Scientist: The target is a MaoC family dehydratase N-terminal domain-containing protein from Alphaproteobacteria: MTAAPRFADIEVGDEIPGLDKEAIGRVQLALYAGASGDHNPIHLDDDAARAGGLPGAIAHGMLSLAFLGQLVGNWVPQSHIRELGGRFASIVALGEAVRCAGTVTAKSERDGEKRVELEITATTAAGKRAIVGKTVVALD

The starting antibody Fv is: VH: QVQLQQPGAELVKPGASVKVSCKASGYISTDARMYWVKQRPGQGLEWIGRILLSLGVVNYNQKFKGKATLTVDKSSSTAYMQLSSLTSEDSAVYYCAIRQPPGFPDRDYWGQGTSVTVSS VL: DIVMTQSQKFMSTSVGDRVSVTCKASQNVYNLFAWYQQKPGQSPKALIYSISRRYSGVPDRFTGSGSGTDFTLTISNVQSEDLAEYFCQQHYLKWVTFGAGTKLELK

Predicted structure:
């Protein structure tokens, strides 16, 4: 078990531990469609996706956001997360690997609570950003 | 493909200052980091400082606070490191390097180094 | 302050051997860890990032492993061009730090 970082040990521009996700698989998307209730055929059927102008089946945007939640939760306890969100900037195609990362953008103190704000991203090949987001976490 | 160009050598007198340039070409994300490294002959690598390009925030190795000043001129894609109050201990090869944000396939690019010689 | 320790300053080897260069961090640096190669008169060249991922053009005889505080660069089937100095680096907290280096020499 590793100790969480202290607020004083964090500087703006620091990176947090990254999270690499395996290439998005068809079974993975089928399971997520069932669990989420998002059965849009663009996530399951290559022909349906191509008919809609996509390169083939694509991952649900919310699956990629869930990876960012895992990124942050691997770093700090869930109870320390004050904000987490993002915008969908591009698709993640079936078979693409997803790399999650975070960079410290601000430090603050609010009501005696020390907080660190991060930009968090989910990217695919060559730095293509699927999600660009923000998280705010409390640190001691 | 990122390339970093540094002058090959700078000859300076004790007590003076020198400003070493590092000109970048190729695609560099606004979220990239630039850093400077010192290497004296036959010795290891010593980190000087880091600038986060998106925010302009500079973090220095404490050893180099007051010695080095890092700046960036975005209009010319050129970073600078100024070394002040030079002594013979400052004679070394100085490298600039870029580290692209996470998610890039090859993140790390180094200049060829600038040999700074402080001579009386 | 995170200290990176490479306990072996020199390692002797022969072409065809398998060698391992080790690096120990004074605290957990997670996967914010890299290996560099430097040949005489040249700038450092990045070999490995995120513990085990090779940069483009790096032969697959170079492998990185480890986690947390203990890291290893393994070179299988050593070639004469692999005779160089190897540095570990961490960039987790507010400091970027390098190990002191391990010089790989012909026996």
């Amino acid at each position: 078990m590793t100790a969480a970082p202290r607020f004083a040990d964090i500087e703006v521009g620091d990176e947090i531990p990254g999270l690499d996700k395996e290439a998005i698989g068809r079974v993975q998307l089928a399971l997520y469609a069932g669990a989420s209730g998002d059965h849009n055929p663009i996530h399951l059927d290559d022909d349906a996706a191509r008919a809609g102008g996509l390169p083939g089946a694509i991952a649900h945007g919310m699956l990629s956001l869930a990876f960012l939640g895992q990124l942050v939760g691997n770093w700090v306890p869930q109870s320390h997360i004050r904000e987490l969100g993002g915008r969908f900037a591009s698709i993640v195609a079936l078979g693409e690997a997803v790399r999650c990362a975070g960079t410290v953008t601000a430090k603050s103190e609010r009501d005696g609570e020390k907080r660190v704000e991060l930009e968090i991203t989910a990217t695919t090949a060559a730095g293509k950003r699927a999600i660009v987001g923000k998280t705010v976490v409390a640190l001691d | 493909q990122v390339q970093l160009q540094q002058p090959g050598a700078e000859l300076v007198k004790p007590g003076a200052s020198v400003k070493v340039s590092c000109k970048a070409s190729g695609y560099i994300s606004t979220d990239a980091r630039m850093y400077w490294v010192k290497q004296r002959p036959g010795q290891g690598l010593e980190w000087i400082g880091r600038i986060l390009l998106s925010l302009g925030v500079v973090n220095y190795n404490q050893k180099f606070k007051g010695k080095a000043t890092l700046t960036v001129d975005k209009s010319s894609s050129t970073a600078y490191m100024q070394l002040s109050s030079l002594t013979s201990e400052d004679s070394a090869v100085y490298y600039c390097a870029i580290r692209q944000p996470p998610g890039f396939p090859d993140r790390d690019y180094w200049g060829q180094g600038t040999s700074v010689t402080v001579s009386s | 302050d995170i200290v990176m320790t490479q306990s072996q300053k020199f390692m002797s080897t022969s072409v065809g051997d398998r060698v391992s260069v080790t690096c120990k961090a004074s605290q957990n640096v997670y996967n914010l860890f890299a290996w560099y190669q430097q040949k005489p008169g040249q700038s450092p060249k990045a070999l490995i990032y995120s513990i085990s991922r090779r940069y483009s053009g790096v032969p697959d005889r170079f492998t990185g492993s480890g986690s947390g505080t203990d890291f290893t660069l393994t070179i299988s089937n050593v070639q004469s061009e692999d005779l160089a100095e190897y540095f570990c680096q961490q960039h987790y907290l507010k400091w970027v730090t390098f190990g002191a280096g391990t010089k790989l020499e012909l026996k």

Where does it sit?

Colleague: Across an acidic target stretch including Glu11, Asp14 and Glu15, and neighboring strands carrying Arg99 and Thr103. Numbering is sequential along each chain, and binder residues are marked heavy or light. Every structure and outcome here is computed, not measured.

Scientist: The first round is heavy Asn59Met/light Arg53Gln. Asn59 hydrogen-bonds to target Val12's backbone, and Arg53 pairs with target Asp20. What's that likely to do to binding?

Colleague: Likely nothing. Met59 rests against target Glu11 and Gln53 loses contact, so neither polar link seems essential. The start remains the template, our running best.

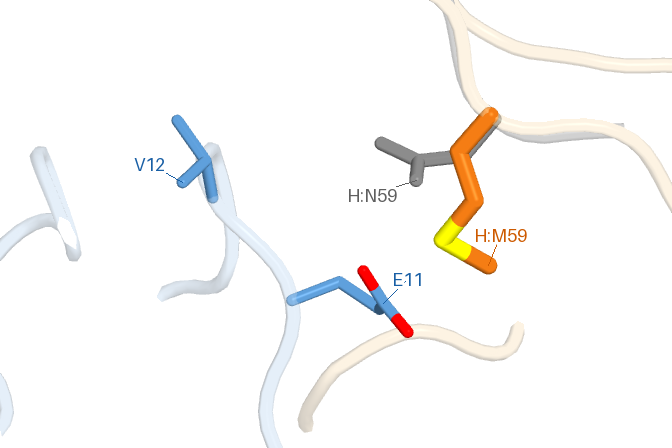
Heavy Asn59Met near target Glu11 and Val12, with the old side chain gray, the new orange and target residues blue. Here and below, any dashes link polar atoms that lie close in one sampled model; a bond that most other predictions lack is treated as absent in the text.

Scientist: Suppose we introduce light Asn28Arg/Tyr30Val. Both CDR-L1 residues touch target Thr2, Tyr30 through a hydrogen bond, and Tyr30 also covers Pro17. What happens?

Colleague: Predicted binding stays put. Arg28 finds no partner, but Val30 still meets Thr2 and Pro17, suggesting nonpolar contact suffices there.

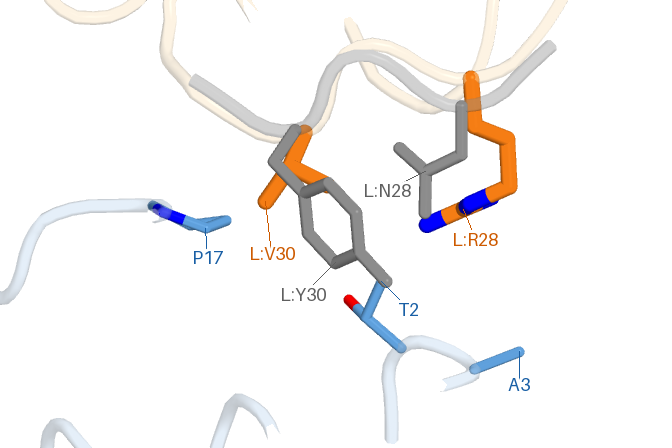
Light Asn28Arg/Tyr30Val beside target Thr2, Ala3 and Pro17.

Scientist: In CDR-L3, light Leu93 grazes target Asp9, Ile10 and Asp14, while light Lys94 lies against Glu11 and bonds to Asp14 through its backbone. Does Leu93Pro/Lys94Tyr strengthen binding?

Colleague: No, predicted binding gets far weaker, and the antibody cannot be placed reliably. Proline may distort the loop, while tyrosine removes a positive charge facing acidic residues.

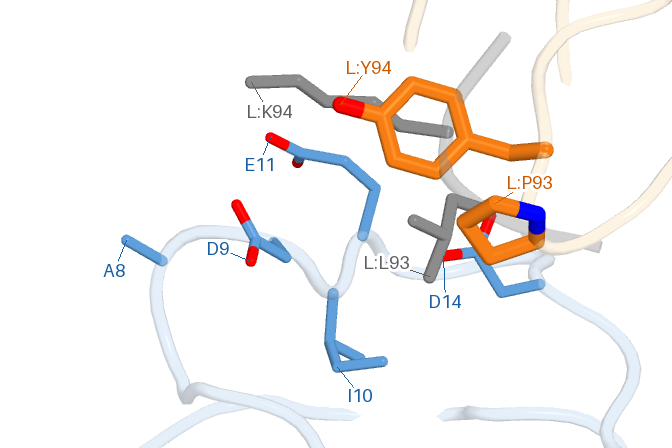
Light Leu93Pro/Lys94Tyr near target Asp9, Glu11 and Asp14.

Scientist: Heavy Ala32 has no lasting target contact, and light Leu93 only those glancing ones. Would heavy Ala32Gly/light Leu93Gly outperform the template?

Colleague: It is predicted to underperform. Gly32 touches nothing, Gly93 just brushes target Asp14, and heavy Arg50 loses target Val12 and Gly13. The glycines may loosen their loops.

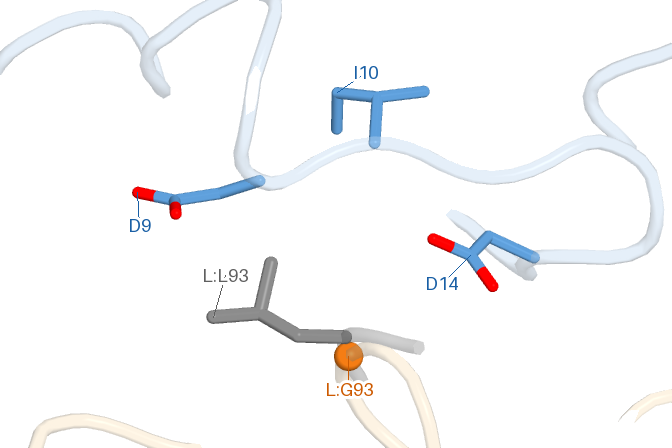
Light Leu93Gly near target Asp9, Ile10 and Asp14.

Scientist: Heavy Gly103 skims target Arg99 and Thr123, among others, and light Arg53 pairs with Asp20. Would heavy Gly103Ala/light Arg53Lys be worth keeping?

Colleague: Not especially; modelled binding barely changes. Ala103 meets Thr123 and Lys53 preserves the salt bridge, as suits such conservative swaps. The template stands.

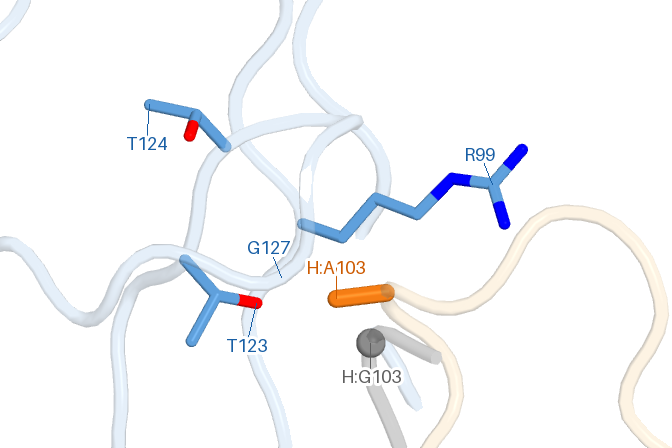
Heavy Gly103Ala near target Arg99, Thr123 and Thr124.

Scientist: Light Tyr49, in the framework, hydrogen-bonds to target Arg99, and light Lys94 lies against Glu11. What's Tyr49Thr/Lys94Arg likely to do?

Colleague: Likely enhance binding, so this becomes the template. Thr49 loses contact. Arg94 keeps the backbone bond to target Asp14, forms a salt bridge with Glu11, touches Asp9 and hydrogen-bonds to Ala8's backbone. Its broad guanidinium group plausibly suits this acidic patch, though neither swap is isolated.

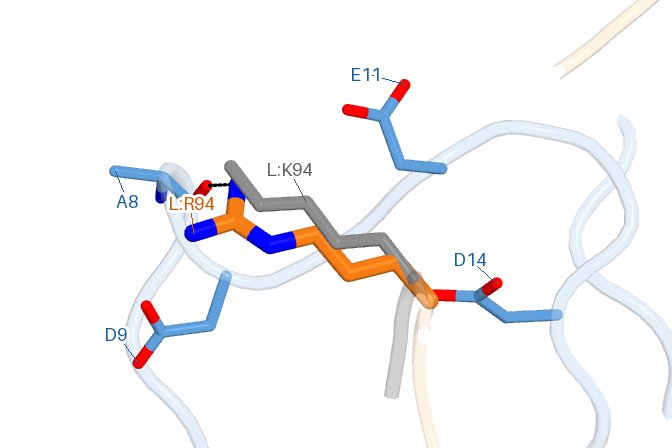
Light Lys94Arg among target Ala8, Asp9, Glu11 and Asp14.

Scientist: Heavy Asp31, in CDR-H1, pairs with target Arg129 but sits near the like-charged Glu119. Light Arg94 has the contacts you just described. What happens with heavy Asp31Leu/light Arg94Gly?

Colleague: Predicted binding decreases, and the pose shifts. Leu31 settles against target Thr103 and Thr105, while Gly94 only brushes Asp14. Losing both salt bridges probably outweighs the new packing.

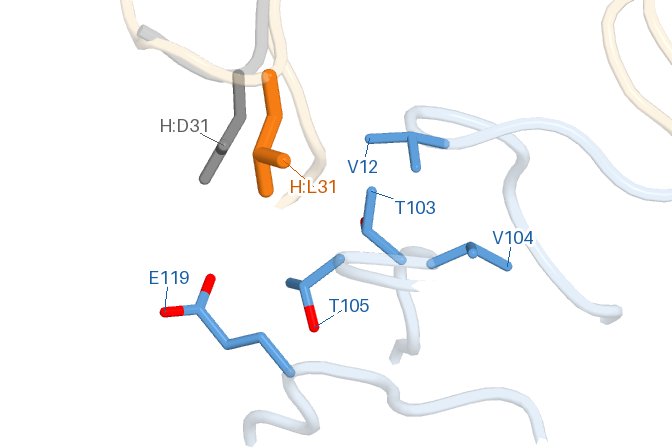
Heavy Asp31Leu near target Thr103, Thr105 and Glu119, with the old binder laid onto the new pose.

Scientist: In CDR-H3, heavy Phe104 and Pro105 graze target Arg99, and Pro105 also Ala125 and Ala126. Does Phe104Val/Pro105Ala strengthen binding?

Colleague: No, predicted binding stays about the same. Neither smaller residue holds a contact, but in this template there was apparently little to lose.

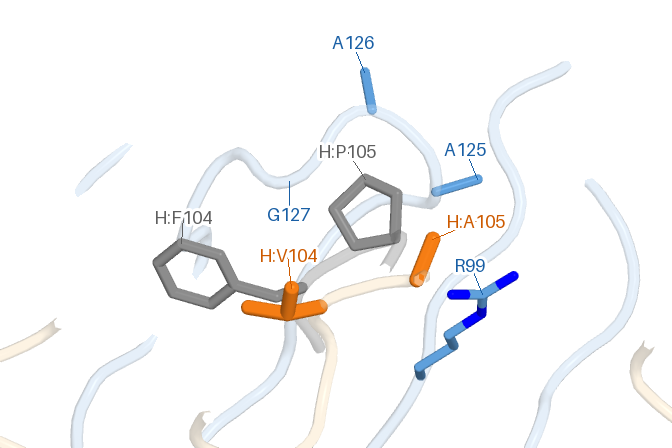
Heavy Phe104Val/Pro105Ala near target Arg99, Ala125 and Ala126.

Scientist: Light Arg53 now lies against target Arg99, a like charge, and light Tyr92 against Pro17. Would Arg53Lys/Tyr92Lys beat the template?

Colleague: It is predicted to fall far short, with no dependable placement. Lys53 was tolerated earlier, so suspicion falls on position 92, where a flexible, charged chain may substitute poorly for an aromatic ring.

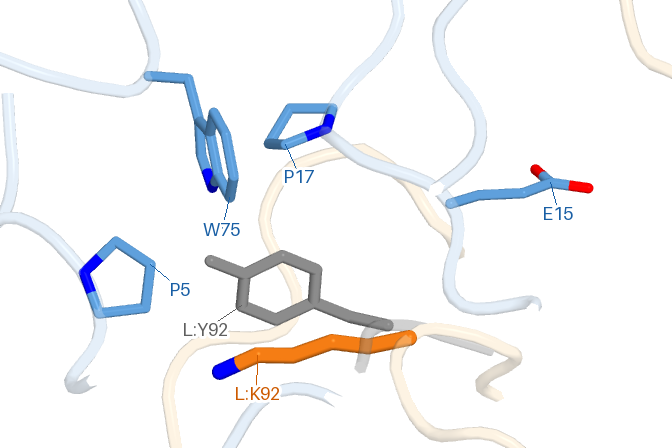
Light Tyr92Lys near target Pro5, Glu15, Pro17 and Trp75.

Scientist: Heavy Pro102 touches target Glu15 and Ala101, while heavy Asp106 has no regular partner. Would Pro102Lys/Asp106Pro be worth keeping?

Colleague: Yes, predicted binding improves, and both enter the template. Lys102 pairs with target Glu119, lies along Thr121 and makes a backbone hydrogen bond to Thr123, though it nears positive Arg129. Pro106 meets target Arg99. Heavy Arg99 gains a salt bridge to Glu15, while heavy Asp31 loses its own. CDR-H3 seems to fit the strands better, but the swaps share the credit.

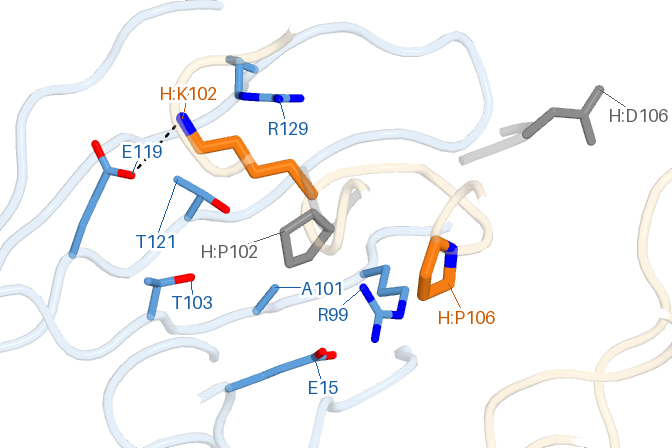
Heavy Pro102Lys/Asp106Pro near target Arg99, Glu119 and Thr121.

Scientist: Light Tyr30 covers target Pro17, and light Tyr92 hydrogen-bonds to Trp75. What's Tyr30Lys/Tyr92Pro likely to do?

Colleague: Likely diminish binding sharply. Lys30 still reaches Pro17 and bonds to target Thr2, but Pro92 loses Trp75 and merely skims Glu15. Position 92 again looks the likelier cause, since proline removes the aromatic ring and constrains the backbone.

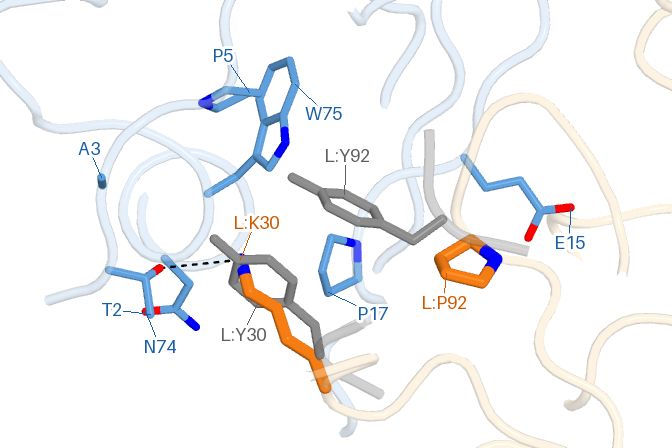
Light Tyr30Lys/Tyr92Pro near target Thr2, Pro17 and Trp75.

Scientist: Heavy Arg50, in CDR-H2, pairs with target Asp14, touches Gly13 and bonds to Val12's backbone. Heavy Pro101 touches Glu15, and its backbone bonds to target Arg99. What happens with Arg50Lys/Pro101Tyr?

Colleague: Predicted binding drops steeply. Lys50 only grazes Gly13, so charge alone seems insufficient. Tyr101 hydrogen-bonds to Glu15, but the backbone bond goes, as do the salt bridges from heavy Arg99 and Lys102. Replacing the proline may reshape CDR-H3.

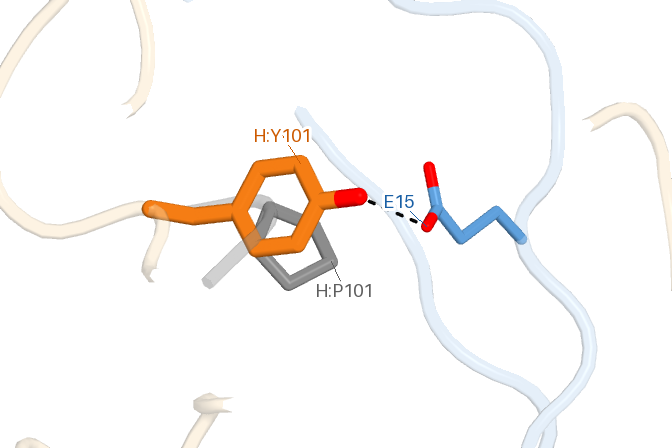
Heavy Pro101Tyr beside target Glu15.

Scientist: Heavy Phe104 now nestles against target Ala97 to Arg99 and Thr123 to Ala125. Light Tyr92 bonds to Trp75. Does heavy Phe104Met/light Tyr92Leu strengthen binding?

Colleague: No, predicted binding gets weaker. Met104 covers the same residues, whereas Leu92 loses contact, and heavy Arg50 slips from target Val12 and Gly13. Leucine cannot make tyrosine's hydrogen bond, which may matter, though methionine could also fit less snugly.

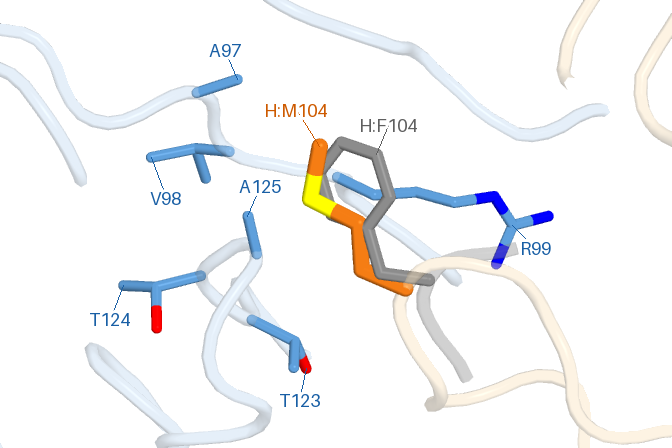
Heavy Phe104Met against target Ala97 to Arg99 and Thr123 to Ala125.

Scientist: Light Asn31 touches target Pro17 and bonds to Gly18's backbone. Light Arg94 pairs with Asp9 and Glu11. Would Asn31Lys/Arg94Tyr outperform the template?

Colleague: It is predicted to underperform badly. Lys31 loses contact, perhaps being too long for that close backbone bond. Tyr94 keeps its backbone bond to target Asp14 and still touches Glu11, but cannot form salt bridges. Either loss could matter.

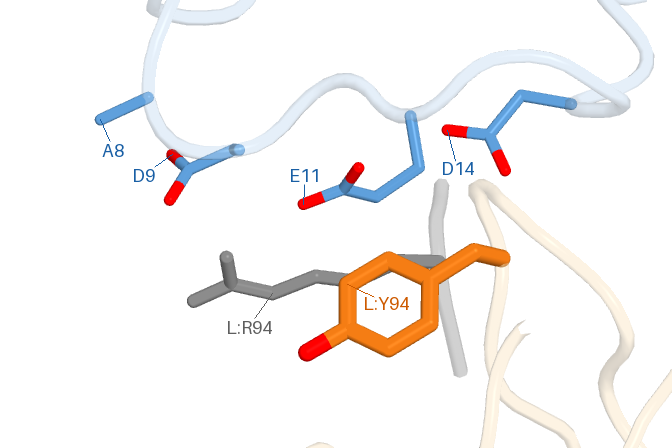
Light Arg94Tyr near target Ala8, Asp9, Glu11 and Asp14.

Scientist: Light Thr49 has no stable contact, and light Leu93 skims target Pro5, Asp9, Ile10 and Asp14. Would Thr49Tyr/Leu93Arg be worth keeping?

Colleague: Yes, predicted binding improves, making this the template. The restored Tyr49 only brushes target Asp20 and Arg99, while Arg93 forms a salt bridge with Asp9. Another positive charge at the acidic patch is the likelier explanation, although the swaps come together.

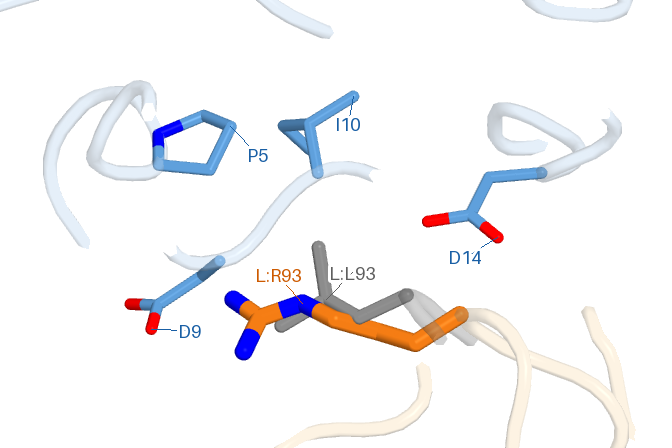
Light Leu93Arg near target Pro5, Asp9, Ile10 and Asp14.

Scientist: Light Tyr30 covers target Pro17, and light Arg53 now pairs with Asp20 and Glu22. What's Tyr30Met/Arg53Trp likely to do?

Colleague: Likely nothing, so the template stands. Met30 touches target Thr2 and Pro17, and Trp53 rests on Asp20 without salt bridges. Both positions seem tolerant.

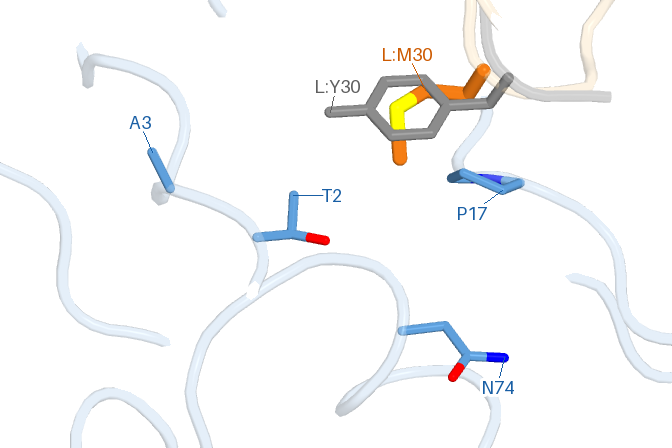
Light Tyr30Met near target Thr2, Ala3 and Pro17.

Scientist: Which design comes out best overall?

Colleague: The one carrying heavy Pro102Lys/Asp106Pro and light Leu93Arg/Lys94Arg, with light Tyr49 restored. It is predicted to bind far better than the start, with a confidently modelled interface: VH: QVQLQQPGAELVKPGASVKVSCKASGYISTDARMYWVKQRPGQGLEWIGRILLSLGVVNYNQKFKGKATLTVDKSSSTAYMQLSSLTSEDSAVYYCAIRQPKGFPPRDYWGQGTSVTVSS VL: DIVMTQSQKFMSTSVGDRVSVTCKASQNVYNLFAWYQQKPGQSPKALIYSISRRYSGVPDRFTGSGSGTDFTLTISNVQSEDLAEYFCQQHYRRWVTFGAGTKLELK

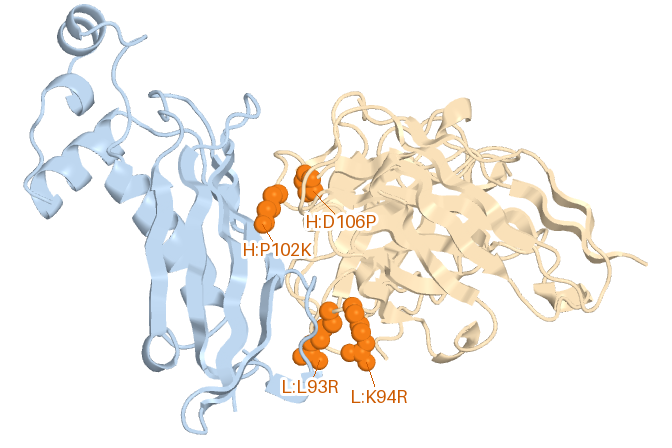
The final complex, with the target pale blue, the binder pale orange and side chains differing from the start as orange spheres.

Scientist: So what does this target want from a binder?

Colleague: The predictions favor positive side chains facing its acidic residues: arginines at light 93 and 94 for Asp9 and Glu11, at heavy 50 for Asp14, and at heavy 33 and 99 for Glu15, plus heavy Lys102 for Glu119. Along the target's strands, they favor heavy Pro101 and Pro106 with a bulky hydrophobic residue at heavy 104. Around target Pro17 and Trp75, they favor light Asn31, Leu32 and Tyr92. Light 30 and 53 appear more forgiving.

They disfavor replacing light Tyr92, removing the charge at light 94, putting glycine or proline at light 93, and shortening heavy Arg50 to lysine. Because every swap comes paired, these single-position preferences remain inferences.